Scientist: The target is a nucleotidyltransferase domain from Bacteroidales. The site is a helical stretch rich in lysine and arginine, and the binder is a nanobody.

The target sequence is: MNRKELVKRLKYMIKSVAPNSQTILYGSEARGEAKQNSDIDILILVDKDTVSPMEEDVITAPIYDLEIETGTIISPIVMTRKAWEAAKRKTVFYYNVMKDGVLL

The starting nanobody is: EVKLVESGGGLVQPGGSLRLSCAASGFISDSGWTGWYRQTPGKQRDLVADIESDGYIDYGDSVKGRFTISRDNTKNTVYLQMNSLKPEDTAVYYCARWQVVIFKLNEYWGQGTQVTVSS

Structure prediction before any mutation:
């Protein structure tokens, strides 16, 4: 499975389990600098006021399955859209994602 | 269950054109993508073009500007217009579809159609 196909699989599986979410690819994969063993970094924004650990697990379970199937490290971050917007102009992480991120 | 039926392959001279069709039947979900992949003997299948359910289109680098993917949702058919064909475009062209049904990503392939570009 090539890395473009893996990213596309992530996009559609996340939409299946979290239909009102938005997924942003960032890091080396988004910059086109990924190598064979590079992590795939994704930010998953959900339209909820809060996300419980149980709700987060529902979203990340298919991601973990893809990690096992492919041997590729996938590093998901799940947050509410509200928390993401509140981080605007306050964190290095926010700026790095906005600089390089690709909306899936 | 999805079945994909390709048509439109054949023999053509360099510089010529062909139009491939991929007709899908069965249960077609609105979450996934359909595309064209090609394979020469001894090599892996390469992306030629795909179109996602939201309309996003991707092309392989070697075909950009020469090939065009399009879709007719009323016929569940995806097309590949191949212009300015070169000998290196010679391959078996496969239609493939990925779609999500009940939290599973399902993968379907057509039988392939031969495209030969030769003098």

Colleague: Nothing here is measured: the structures are predicted, and each outcome is a computed judgment of the interface. Numbering is sequential along each chain, not by an antibody scheme.

Scientist: My budget only covers mutants that improve binding. Does the binder mutation D54E qualify?

Colleague: It doesn't; predicted binding is flat. In CDR2, D54 forms a salt bridge with target K11. The longer glutamate also reaches K15, but without evident benefit, so D54 stays.

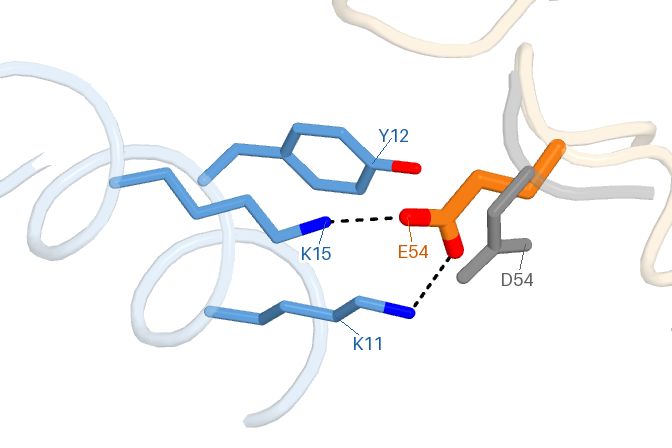
D54E beside target K11, Y12 and K15, with the old side chain gray, the new one orange and target residues blue. These views use one predicted model apiece and draw its polar contacts as dashes; the discussion ignores those that don't recur across predictions.

Scientist: Is S31L harmful or helpful to the complex?

Colleague: Helpful, in the prediction. This CDR1 serine only grazes target Y12, whereas leucine rests against Y12, K15 and S16, probably burying more nonpolar surface. Binder V100 also gains contact with target M13. This becomes the running best.

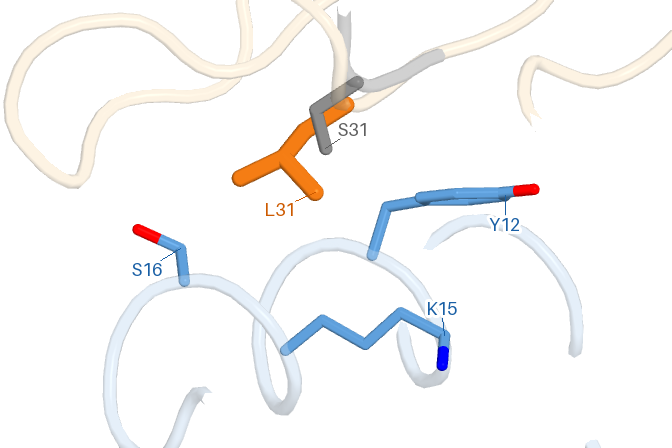
S31L beside target Y12, K15 and S16.

Scientist: True or false: D50Y/D54E would cost some binding.

Colleague: True; predicted binding drops sharply, with no reliable pose, so neither mutation is kept. D54E alone was neutral earlier, which casts suspicion on D50Y, also in CDR2. Tyrosine cannot replace the aspartate's salt bridge to target K8.

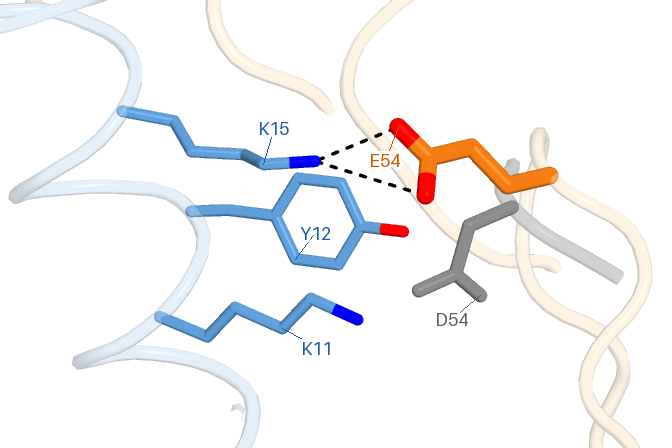
D54E beside target K11, Y12 and K15.

Scientist: How does W33F/Y56N compare with the running best in affinity?

Colleague: It is predicted to outperform it, and both mutations carry forward. In CDR1, phenylalanine covers target K8, R9 and Y12 as tryptophan did, while CDR2 position 56 makes no lasting contact either way. Binder D58 switches its salt bridge from target K4 to K8, E52 also pairs with K8, and some packing shifts. This mutant cannot separate the two mutations' effects.

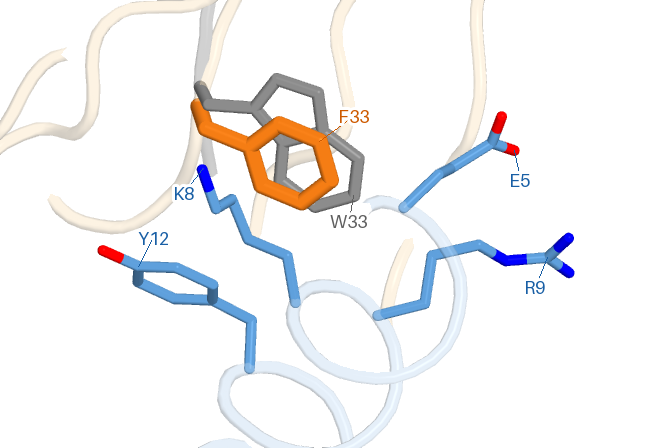
W33F beside target E5, K8, R9 and Y12.

Scientist: Is D50R/L105H tolerated without loss of affinity?

Colleague: No, much of the predicted affinity is lost, and the pose is uncertain. Arginine puts a positive charge where D50 paired with target K8. Histidine makes CDR3 more polar where L105 lay against target R9, Y12 and M13. Charge repulsion is plausible, but either mutation could contribute.

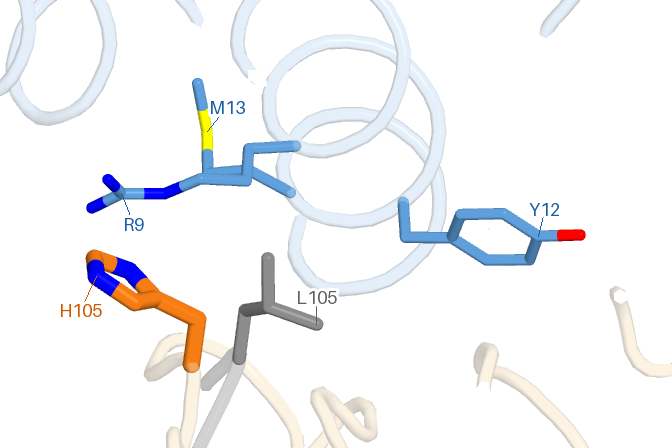
L105H laid onto the earlier design's pose, beside target R9, Y12 and M13.

Scientist: Suppose D50E were present. Would this be a poorer binder?

Colleague: Yes, a poorer one, as modelled. Glutamate keeps the salt bridge to target K8 but comes close to the target's negative E5. The shorter aspartate seems to reach the lysine while avoiding that repulsion, and it stays.

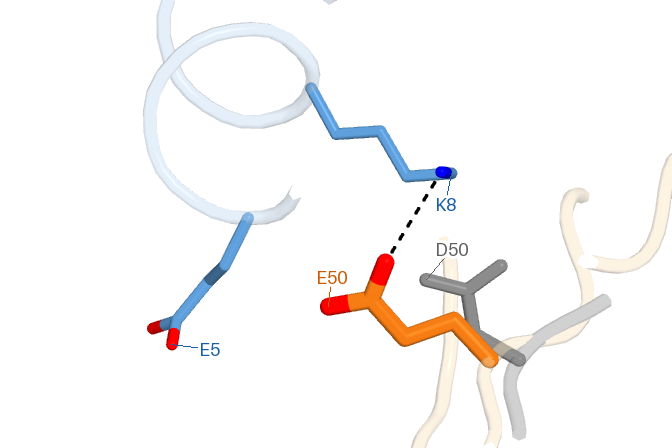
D50E beside target E5 and K8.

Scientist: If I pay only for better binding, does E107F qualify?

Colleague: It doesn't; computed binding falls steeply, and no dependable pose emerges. E107 in CDR3 forms a salt bridge with target R9, which phenylalanine cannot do. That pairing appears to outweigh the glutamate's closeness to target E69.

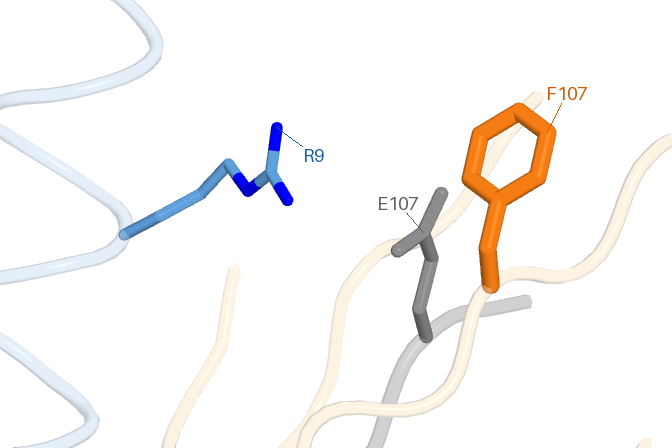
E107F beside target R9.

Scientist: Does F33H/D54R help or harm the complex?

Colleague: It is predicted to harm it badly, leaving the binder's placement unclear. Histidine offers a smaller, more polar ring to target K8, R9 and Y12. Arginine brings positive charge near target K11, which D54 only brushed. Either could be responsible.

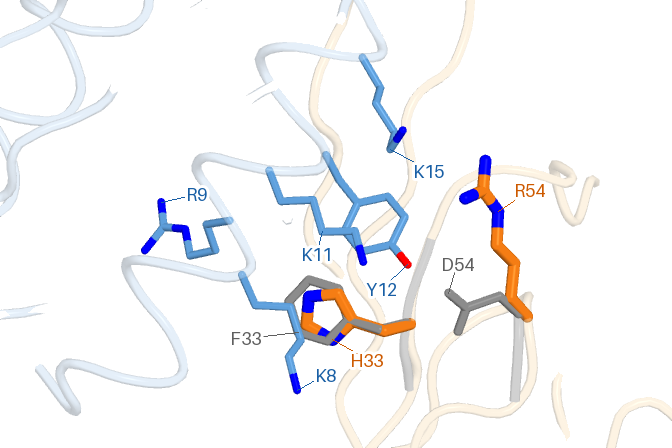
F33H/D54R laid onto the earlier design's pose, beside target K8, R9, K11, Y12 and K15.

Scientist: True or false: F103W/E107H would weaken binding.

Colleague: True, modelled binding is lost. In CDR3, F103 skims target S16 and V17, and tryptophan settles against V17. However, H107 gives up the salt bridge to target R9, and binder L31 and L47 lose contact with target K15 and K4, respectively. The missing bridge fits the E107F result, though its effect isn't isolated here.

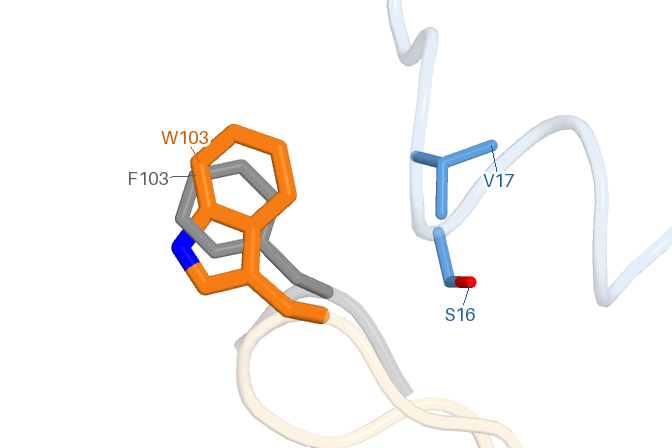
F103W beside target S16 and V17.

Scientist: I would like to know how G32I/L105Y compares with the running best.

Colleague: It falls far short in predicted affinity, without a trustworthy pose. G32 in CDR1 hardly reaches target Y12, while L105 sits against target R9, Y12 and M13. Both replacements add bulk, so crowding or a distorted loop could be the cause.

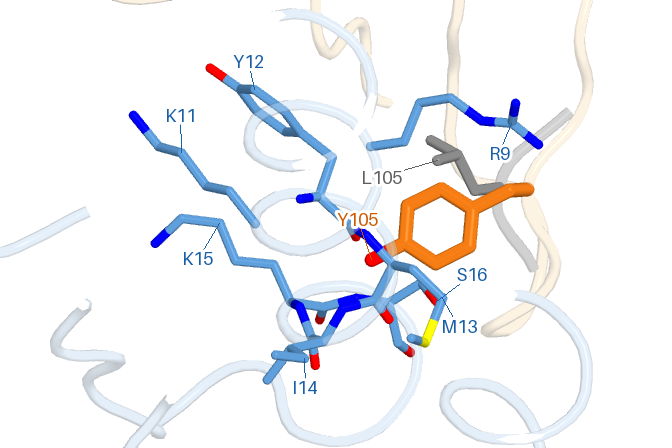
L105Y laid onto the earlier design's pose, beside target residues including R9, Y12 and M13.

Scientist: Is V100R tolerated?

Colleague: No, predicted affinity drops greatly, and the complex has no settled arrangement. V100 in CDR3 nestles against target Y12 and S16. A long, positive side chain probably suits neither that close fit nor the basic helix.

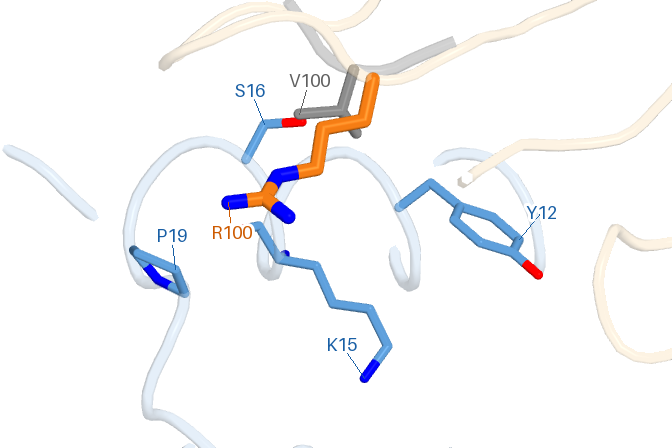
V100R beside target Y12, K15, S16 and P19.

Scientist: Suppose the binder carried D58W/W98E. Would it be poorer?

Colleague: Yes, far poorer by prediction, with no convincing pose. The mutations remove both the CDR2 salt bridge from D58 to target K8 and the CDR3 ring lying against target E5 and R9. The new glutamate might also repel E5, but the blame cannot be divided.

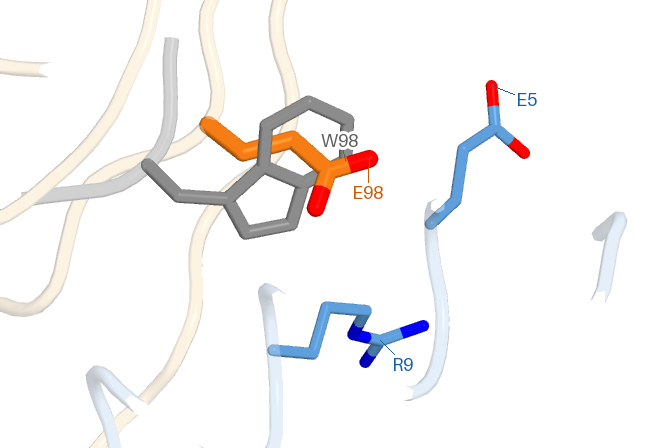
W98E beside target E5 and R9.

Scientist: Does V100P earn a place in a budget reserved for improvements?

Colleague: It doesn't; expected binding is about level. Proline keeps contact with target S16 but loses Y12. Binder L31 and F33 gain packing while other contacts lapse. Another compact, nonpolar residue seems acceptable here, but V100 stays.

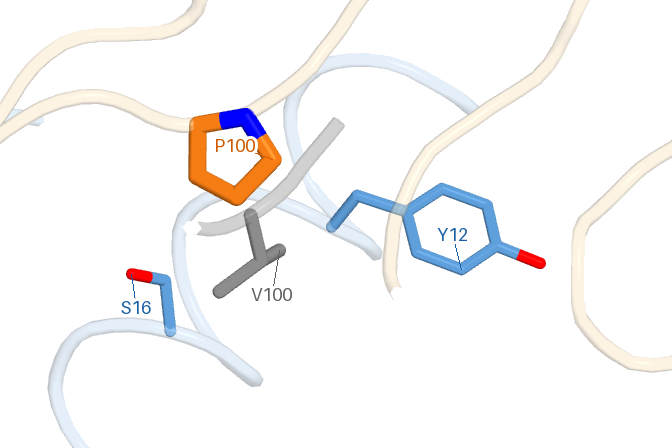
V100P beside target Y12 and S16.

Scientist: Is the reversal F33W harmful or helpful?

Colleague: Neither; it is computed to be roughly neutral, so F33 stays. Both rings cover target K8, R9 and Y12, and binder D58 returns from target K8 to K4. This suggests that Y56N mattered in the earlier gain, although no direct contact explains why.

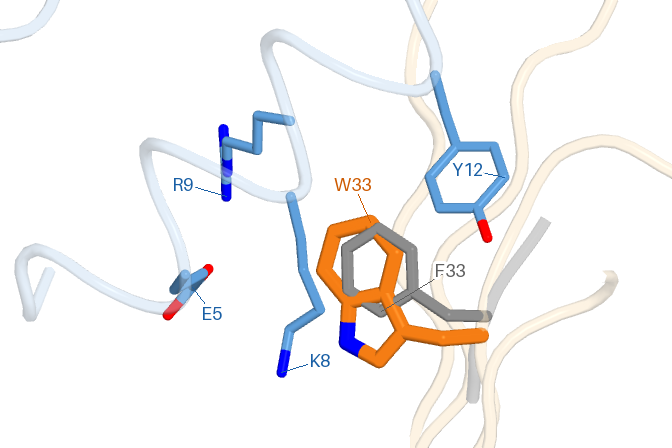
F33W beside target E5, K8, R9 and Y12.

Scientist: True or false: F103G/N106G would sacrifice some binding.

Colleague: False; it gains predicted binding and becomes the running best. Position 103 still only skims target S16 and V17, and 106 makes no stable contact before or after. Binder F33 picks up target E5, while contacts to K4, K8 and K15 are lost. That doesn't explain the gain; perhaps the glycines let CDR3 bend more comfortably.

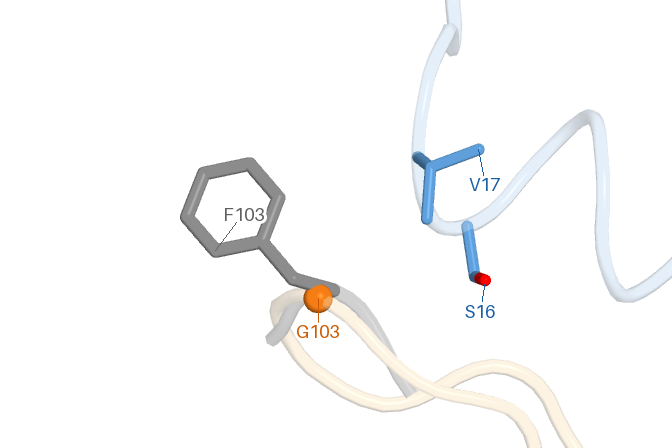
F103G beside target S16 and V17.

Scientist: How does L105G compare with that running best?

Colleague: It comes out ahead in modelled affinity and is kept. Glycine gives up leucine's packing against target R9, Y12 and M13, retaining only a light touch on M13. Binder F33, Y37 and L47 also lose contacts, but L31 gains target K15 and S16, and binder D54 hydrogen-bonds to target Y12. Removing bulk may let the other loops seat better.

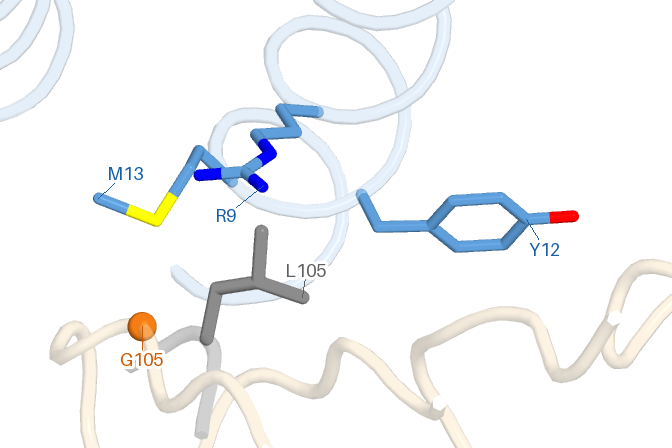
L105G beside target R9, Y12 and M13.

Scientist: Can the binder take L31I/G105S without losing affinity?

Colleague: No, predicted affinity declines. Isoleucine, branched nearer the backbone, keeps target Y12 and S16 but misses K15. Serine grazes target M13 as glycine did, and binder W98 gains target Y12. Lost reach at 31 or lost flexibility at 105 could explain the decline.

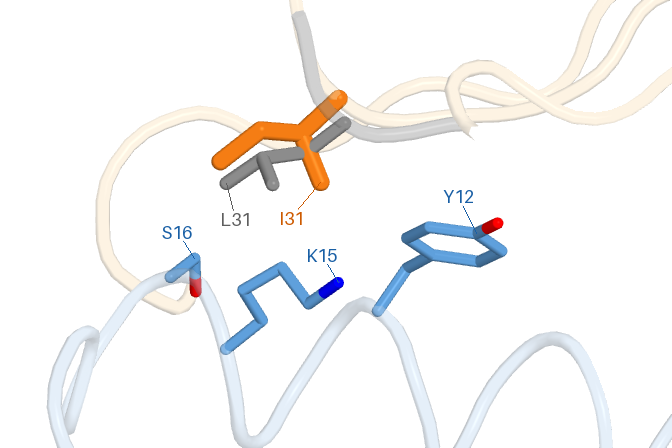
L31I beside target Y12, K15 and S16.

Scientist: Which design is best overall?

Colleague: The one carrying S31L/W33F/Y56N/F103G/L105G/N106G. It is predicted to bind far better than the start, with a confidently modelled interface.

Its sequence is: EVKLVESGGGLVQPGGSLRLSCAASGFISDLGFTGWYRQTPGKQRDLVADIESDGNIDYGDSVKGRFTISRDNTKNTVYLQMNSLKPEDTAVYYCARWQVVIGKGGEYWGQGTQVTVSS

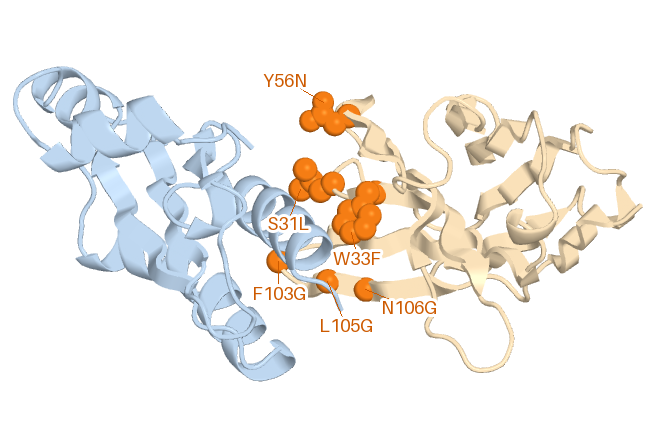
The final complex, with the target pale blue, the binder pale orange and side chains that differ from the start as orange spheres.

Scientist: What does this target want from a binder?

Colleague: The predictions favor acidic residues facing the helix's positive charges: binder D50 with target K8, E52 and D54 with target K11, D58 with target K4, and E107 with target R9. E52 and D54 also hydrogen-bond to target Y12.

For packing, they favor leucine at 31 across target Y12, K15 and S16, and phenylalanine or tryptophan at 33 over target K8 and R9. Binder W98 lies against target R9 and M13, and position 100 suits a compact, nonpolar residue near target S16. Glycine is favored at 105, and jointly at 103 and 106, with the G103 backbone hydrogen-bonding to target S16.

They argue against lengthening D50, removing the acid at 107 or putting arginine at 100. Less certainly, since the evidence comes from paired mutations, they also discourage positive charge in CDR2 and bulky rings at 105.